The target was a cyclic nucleotide-binding protein from Thermodesulfobacteriota, possibly a single domain of it, and the binder was a nanobody. All structures and binding effects here come from computation, with none measured.

Target: MERFLTRIGLSDENASHELVSLFTEKKVVGGDILFNYNDPAEELFFLIEGHLAVHKYTGFLEKTQVIALIDPGAIVGECAILQQHKRSTRVTAIQDSKLLCLTKNNFVKFQEAFPEVANAILQYLLSIVSLRLEKTSERLARIL

Starting design: EVQLVESGGGLVQAGGSLRLSCVASGITFNKINLAWYRQPPGNERDWVATIFLVMTFYADSVKGRFTVSRDNAKNTLYLQMNSLEPEDTATYYCWDEAREIWGQGTLVTVSS

This is the structural model for those sequences.
């Protein structure tokens, strides 16, 4: 991973500039929707400031429930990169929020330029999903 | 037992520099997404900086002054803080998102 970057002459500073240039800033006013159920899943977000709420349909009476709160430093909407076509949740800003946005297209460009780094990102996402599955399974076992 | 232990805090004059360290014990840090947060006195915990693979991200209030880095061989996350201002006074925490755990914090006090 680092050896690949070294071979193509990228420094830490150059890599940071290239990667940062693929993100765009987005501001969301408190109470507004970042994305809604069934929207095209084309973007991943990194929360810089504010707080977000994740809502999921319960499958009963067409009602939604808040299932997670998102703090600064966390990534949301990662399913756009995992080839999911549509949003399966609604995400709202609890308060005025600032995010960095990475489109699926820009991830593909990043993957073409830095394939080893892109693979490491995908492994990270897999690790997060695996940990969440483990915790959910553990909680379910305690109920049963 | 998994623990994150921050160190390197202390009292420093405005304009000074300080380097914080966070060492993970009982586990190896996830190699992808590690963060620093801070809690000013009487306020909520605020995000400071994240290292995501080779990418670094910073809160606007610290951009250009702080640098996050890591040393995988030492299982350590660092925060280099330059040009410190009194508003940087806070307890600083590291965070491993993949494990949802926090350290106990290290206090940084910046005097004018």
């Amino acid at each position: 991973m680092e050896r690949f970057l070294t071979r193509i002459g990228l420094s830490d500073e150059n890599a940071s500039h290239e990667l940062v240039s693929l993100f765009t800033e987005k501001k969301v006013v408190g109470g507004d929707i970042l994305f809604n159920y069934n929207d095209p899943a084309e973007e991943l977000f990194f929360l810089i400031e504010g707080h977000l709420a994740v809502h999921k349909y319960t499958g009963f009476l067409e009602k939604t429930q808040v299932i997670a709160l998102i703090d600064p430093g966390a990534i949301v909407g990662e399913c756009a990169i995992l080839q999911q076509h549509k949003r399966s949740t609604r995400v709202t800003a609890i308060q005025d929020s600032k995010l960095l946005c990475l489109t699926k297209n820009n991830f593909v460009k990043f993957q073409e330029a830095f394939p080893e780094v892109a693979n490491a990102i995908l492994q990270y996402l897999l690790s997060i999903v695996s940990l969440r599955l483990e915790k959910t399974s553990e909680r379910l076992a305690r109920i049963l | 037992e998994v623990q994150l232990v921050e160190s390197g805090g202390g009292l420093v004059q405005a304009g000074g520099s300080l380097r914080l360290s966070c060492v993970a014990s009982g586990i190896t840090f996830n190699k992808i997404n590690l963060a620093w947060y801070r809690q000013p006195p009487g306020n909520e915990r605020d995000w400071v900086a994240t290292i995501f693979l080779v990418m670094t991200f910073y809160a606007d209030s610290v951009k250009g002054r702080f640098t996050v880095s890591r040393d995988n061989a030492k299982n350590t996350l660092y925060l280099q803080m330059n040009s410190l201002e009194p508003e940087d006074t806070a307890t600083y925490y590291c965070w491993d998102e993949a494990r949802e755990i926090w350290g106990q914090g290290t206090l940084v006090t910046v005097s004018s």

Numbering is sequential along each chain rather than by an antibody scheme. The starting design set CDR2 against a hydrophobic patch that included target Leu5, Phe23, Phe46 and Leu100. CDR1 and CDR3 met at target Tyr124, on a helix, while framework residues lay near the target's Pro72 loop. Each design was made from the template, the best design up to that point, and compared with it.

## Design 1: Phe57 to Gly

Phe57 in CDR2, which rested on target Phe46 and Leu100, was changed to Gly. Predicted binding was reduced, and no reliable pose emerged. Glycine probably left these strand residues uncovered and made the backbone more flexible.

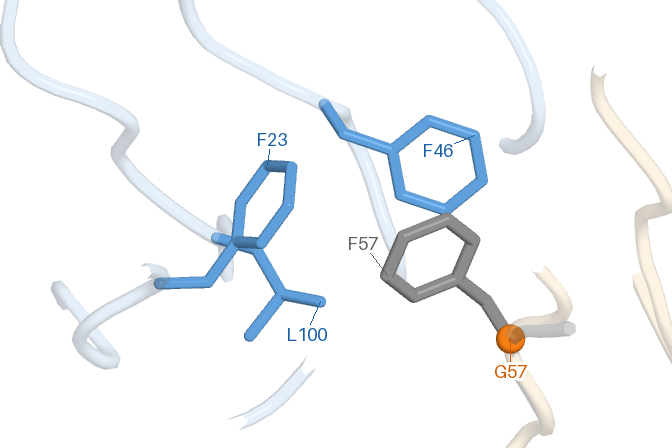
Phe57 to Gly, overlaid on the template pose near target Phe23, Phe46 and Leu100, with the old side chain gray, the new residue orange and target residues blue. Dashes in these pictures mark polar contacts in a single prediction; the description keeps to bonds found in a majority of the models.

## Design 2: Leu53 to Tyr, Met55 to Phe

In CDR2, Leu53 touched target Ile121, and Met55 touched target Leu19 and Phe23. With Tyr and Phe in their places, the target was predicted to be engaged less well, and the pose was uncertain. Rigid rings may have crowded the patch, though either edit could have been responsible.

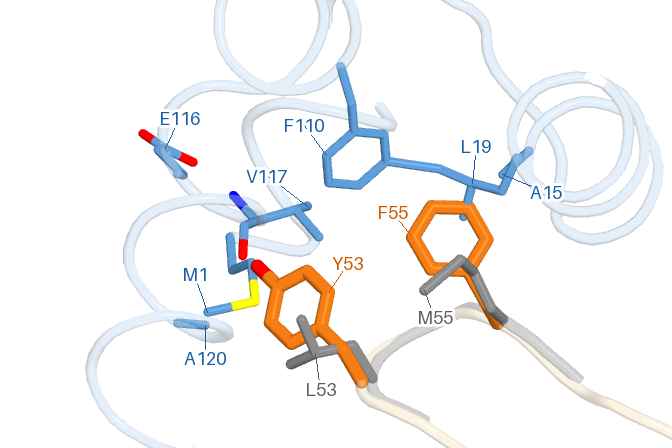
Leu53 to Tyr and Met55 to Phe, overlaid on the template pose near target Leu19, Phe110 and Val117.

## Design 3: Asn33 to Ser, Glu100 to Gln

Asn33 in CDR1, packed against and hydrogen-bonded to target Tyr124, became Ser. Glu100 in CDR3, salt-bridged to target Lys135, became Gln. The variant was predicted to bind more strongly and became the template.

Ser33 touched target Phe46 and Tyr124, Gln100 lay on target Leu131, and the pose shifted. Binder Ile32, Trp47 and Phe52 gained contacts with target Ile121, Glu49 and Leu100, respectively. Binder Tyr37 and Trp47 let go of target Pro72, and binder Thr50 left target Phe46. The new packing may have outweighed the lost polar bonds, but neither edit could be credited alone.

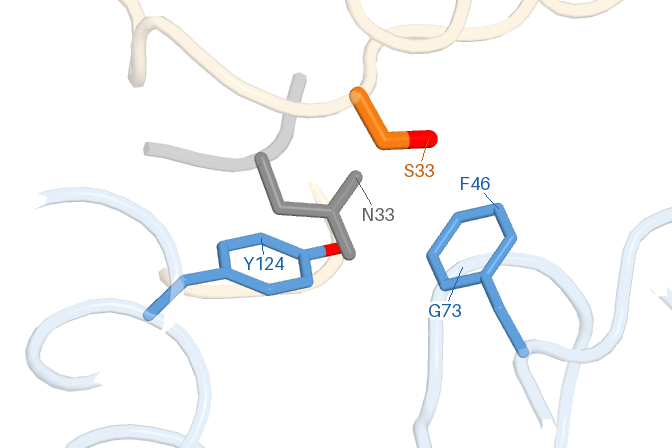
Asn33 to Ser beside target Phe46, Gly73 and Tyr124.

## Design 4: Leu53 to Arg

Leu53 in CDR2, now against target Phe23, was changed to Arg. Predicted affinity fell sharply, with no dependable pose. A long, charged side chain was probably costly to bury among hydrophobic residues.

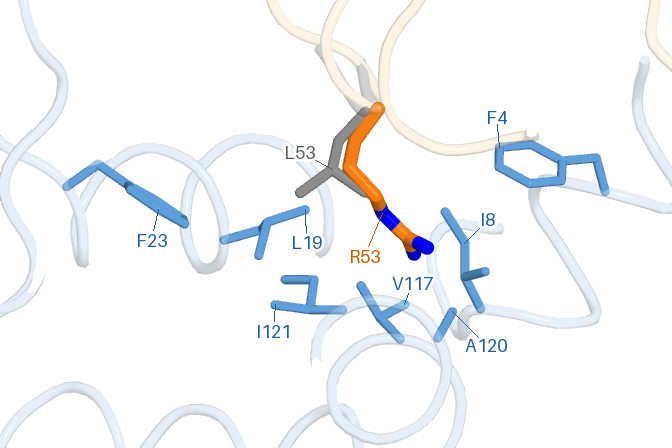
Leu53 to Arg, overlaid on the template pose near target Leu19, Phe23 and Ile121.

## Design 5: Leu53 to Pro

The same Leu53, on target Phe23, was changed to Pro. Modelled binding was greatly reduced, and the binder could not be placed reliably. Proline is nonpolar but short and restricts the backbone, so reach and loop shape probably mattered as well as hydrophobicity.

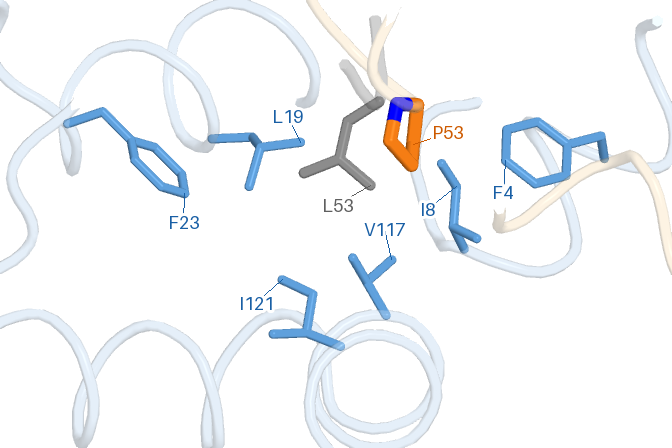
Leu53 to Pro, overlaid on the template pose near target Leu19, Phe23 and Val117.

## Design 6: Phe57 to Leu, Tyr58 to His

In CDR2, Phe57 covered target Ile48 and Leu100, while Tyr58 had no consistent target contact. With Leu and His in their places, predicted engagement was poorer and the pose unresolved. Leucine may have covered the strands less fully than a ring, although His58 could also have disturbed the fold.

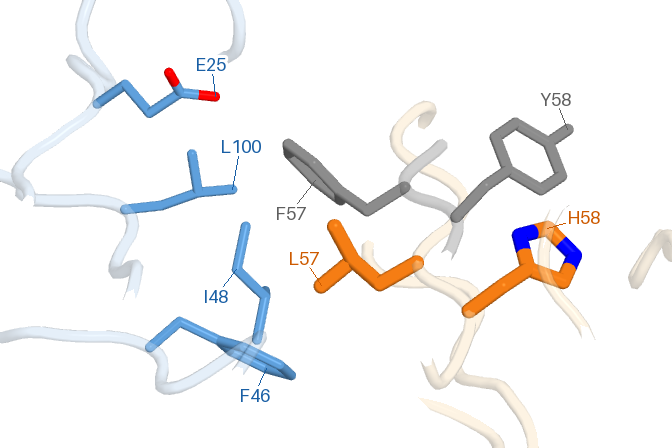
Phe57 to Leu and Tyr58 to His near target Glu25, Ile48 and Leu100.

## Design 7: Phe52 to Glu

Phe52 in CDR2, nestled among target Phe23, Phe46 and Leu100, was changed to Glu. The variant was predicted to bind far less strongly and had no trustworthy pose. The edit likely sacrificed aromatic packing and forced a carboxylate into a nonpolar site.

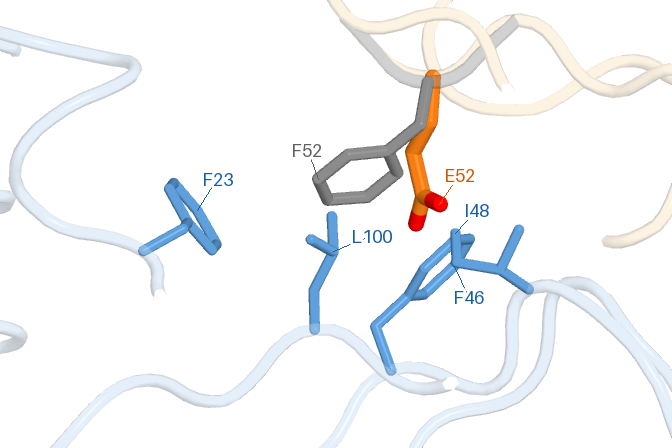
Phe52 to Glu, overlaid on the template pose near target Phe23, Phe46 and Leu100.

## Design 8: Val54 to Ile, Phe57 to Leu

Two CDR2 residues were edited: Val54, on target Leu5, to Ile, and Phe57, on target Ile48 and Leu100, to Leu. Computed affinity worsened, leaving the pose in doubt. Sharing Leu57 with design 6 suggested that losing the ring hurt, but this edit was never tried alone.

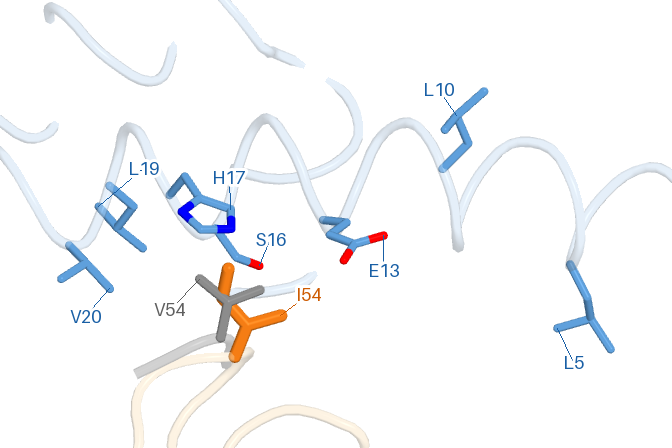
Val54 to Ile near target Leu5, Leu19 and Val20.

## Design 9: Asn30 to Gly, Ser33 to Thr

In CDR1, Asn30 leaned on target Tyr124, and Ser33 on target Phe46 and Tyr124. With Gly and Thr substituted, predicted binding was reduced and no clear pose formed. Glycine may have lost the tyrosine contact, or threonine's extra methyl may have crowded the site.

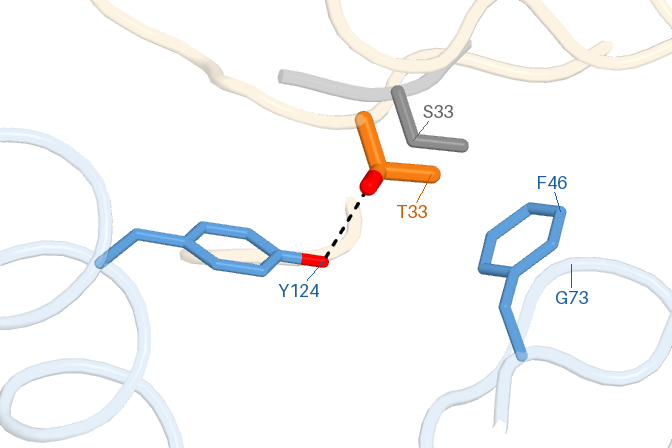
Ser33 to Thr beside target Phe46, Gly73 and Tyr124.

## Design 10: Ile32 to Leu

Ile32 in CDR1, seated against target Ala120, Ile121 and Tyr124, was changed to Leu. The target was predicted to be engaged far less well, without a reliable pose. The two side chains are isomers, so the fit against this helix probably depended on isoleucine's branching close to the backbone.

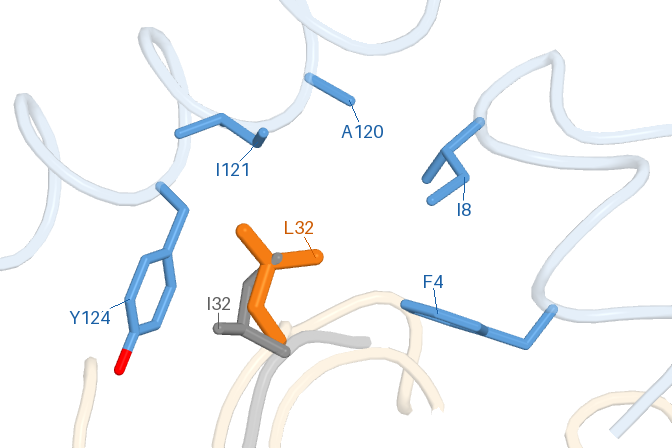
Ile32 to Leu beside target Ala120, Ile121 and Tyr124.

## Design 11: Asn30 to Ala, Ala98 to Tyr

Asn30 in CDR1 and Ala98 in CDR3, both touching target Tyr124, became Ala and Tyr. The variant was expected to bind much more weakly, and its placement was uncertain. Tyrosine may have been too bulky, or Asn30 may have been needed, as it was also replaced in design 9.

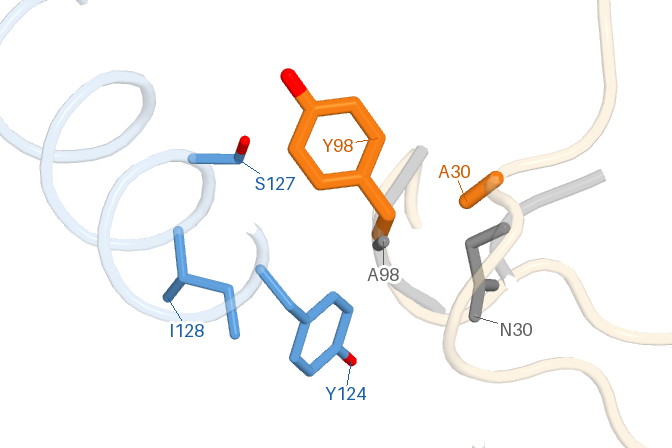
Ala98 to Tyr and Asn30 to Ala near target Tyr124, Ser127 and Ile128.

## Design 12: Ala98 to Leu

Ala98 in CDR3, on target Tyr124, was changed to Leu. Predicted affinity worsened. Leu98 touched target Tyr124 and Ser127, and binder Glu97 no longer sat near the like charge of target Asp71. Both changes looked favorable, so the contacts did not explain the result.

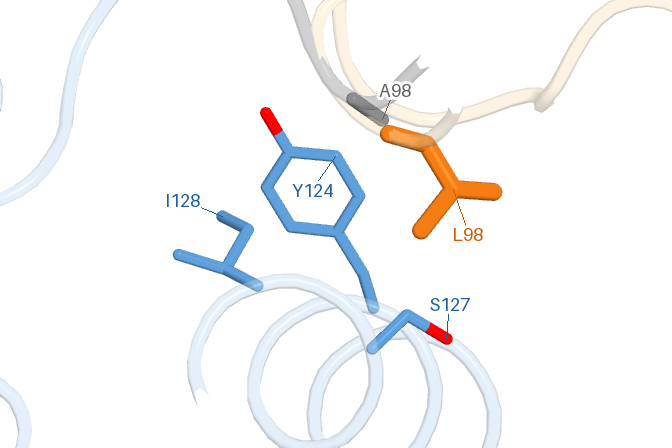
Ala98 to Leu beside target Tyr124, Ser127 and Ile128.

## Design 13: Val54 to Glu

Val54 in CDR2, against target Leu5, was changed to Glu. Modelled binding dropped steeply, and no convincing pose remained. The hydrophobic surroundings probably offered nothing to compensate for stripping water from an acid.

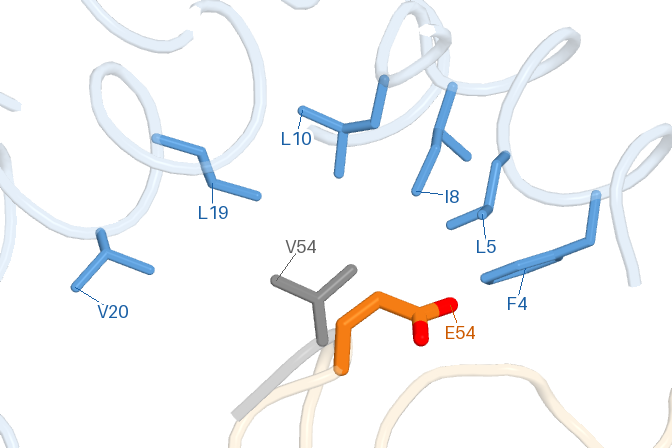
Val54 to Glu, overlaid on the template pose near target Leu5, Leu19 and Val20.

## Design 14: Glu97 to Val

Glu97 in CDR3, which touched target Gly73 and lay close to target Asp71, was changed to Val. The target was predicted to be engaged better, and this design became the template. Val97 nestled against target Pro72, Gly73 and Tyr124. It likely relieved the repulsion between the two acids while adding nonpolar contact between the target's loop and helix.

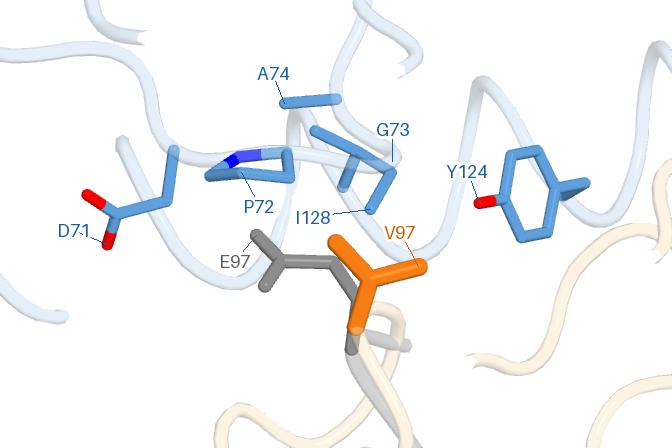
Glu97 to Val among target Asp71, Pro72, Gly73 and Tyr124.

## Design 15: Phe52 to His

Phe52 in CDR2, now surrounded by target Phe23, Phe46, Ile48 and Leu100, was changed to His. The variant was predicted to bind far more weakly, with an unsettled pose. Histidine's ring is smaller and polar, which, together with the Glu result, suggested that the site needed hydrophobic bulk.

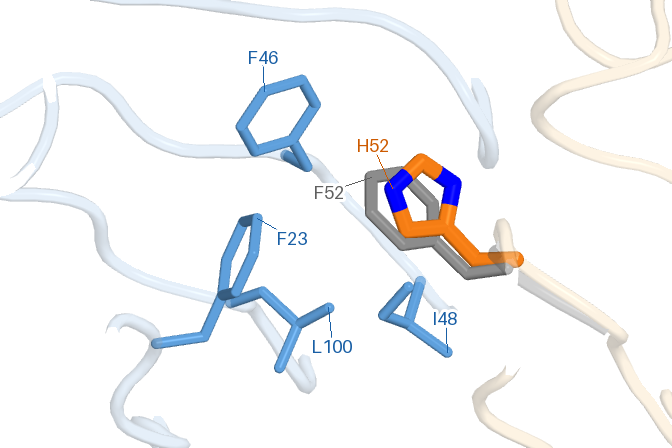
Phe52 to His, overlaid on the template pose near target Phe23, Phe46, Ile48 and Leu100.

## Design 16: Ser33 to Gly, Val54 to Tyr

Ser33 in CDR1, grazing target Gly73 and Tyr124, became Gly. Val54 in CDR2, in light contact with target Leu5, Ser16, Leu19 and Val20, became Tyr. Computed affinity fell greatly, and the pose could not be established. Tyrosine may have overfilled its space or glycine loosened CDR1, but the effects could not be separated.

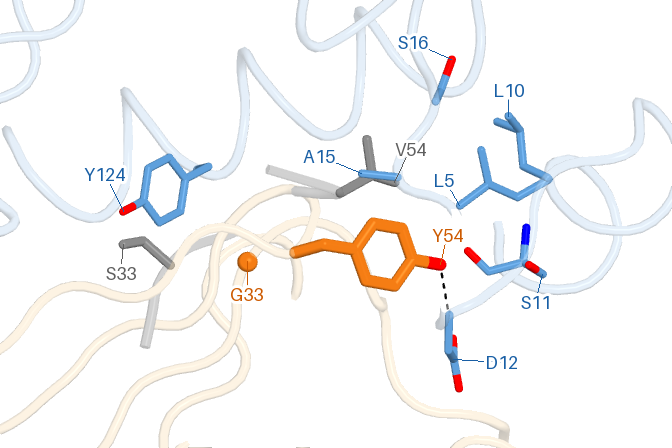
Val54 to Tyr and Ser33 to Gly near target Leu5, Ser16 and Tyr124.

## Design 17: Thr50 to Pro

Thr50, at the base of CDR2 and against target Ile48, was changed to Pro. Predicted binding was much reduced, with no dependable pose. Proline lacks a backbone NH and may have distorted the strand supporting CDR2.

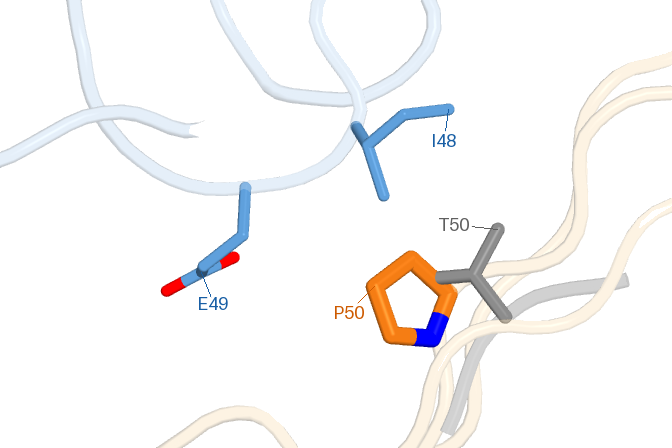
Thr50 to Pro, overlaid on the template pose near target Ile48 and Glu49.

## Design 18: Ala98 to Leu

Ala98 in CDR3, still on target Tyr124, was again changed to Leu, this time next to Val97. The target was predicted to be engaged far better, and the edit was kept. Leu98 spanned target Tyr124, Ser127 and Ile128, and binder Trp95 gained packing against target Pro72. The only difference from design 12 was Val97 in place of Glu, so valine probably let CDR3 settle where leucine could reach further along the helix.

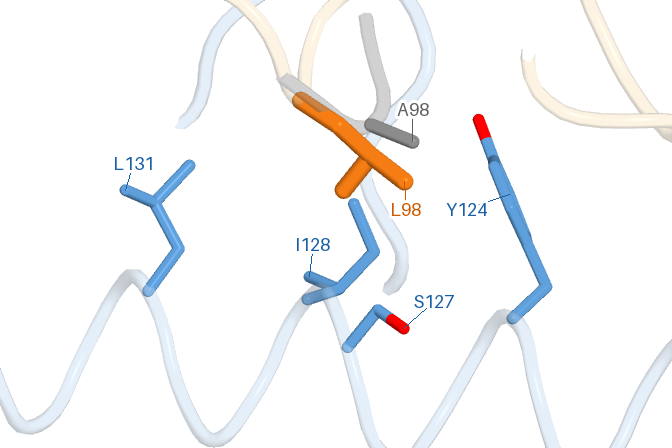
Ala98 to Leu beside target Tyr124, Ser127, Ile128 and Leu131.

## The resulting design

Design 18 was the best overall, combining Asn33 to Ser, Glu97 to Val, Ala98 to Leu and Glu100 to Gln. It was predicted to bind far better than the starting design, with a confidently modelled interface.

Final design: EVQLVESGGGLVQAGGSLRLSCVASGITFNKISLAWYRQPPGNERDWVATIFLVMTFYADSVKGRFTVSRDNAKNTLYLQMNSLEPEDTATYYCWDVLRQIWGQGTLVTVSS

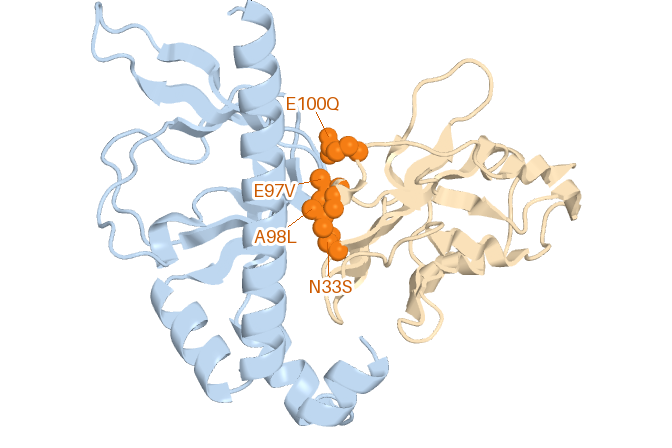
The final complex, with the target pale blue, the binder pale orange and the side chains that differ from the start as orange spheres.

The predictions favored hydrophobic side chains of particular shapes on two target surfaces. On the patch around target Phe23, Phe46, Ile48 and Leu100, they favored binder Phe52 and Phe57, with aliphatic Leu53 and Val54 and flexible Met55 covering the adjoining helices. Along the target's Tyr124 helix, they favored branched Ile32, Val97 and Leu98, the last only alongside Val97. Small Ser33 and neutral Gln100 were favored as a pair, and Asn30 stayed on target Tyr124. Hydrogen bonds completed the final model, from binder Tyr37, Trp95 and Gln100 to target Glu49, the Pro72 backbone and Lys135, respectively.

The predictions argued against charges at binder positions 52 to 54, a polar ring at 52, proline at 50 or 53, glycine at 57, leucine at 32, and an acid at 97 facing target Asp71. Larger rings at 53, 54, 55 and 98 also fared poorly in the models, though only in paired edits.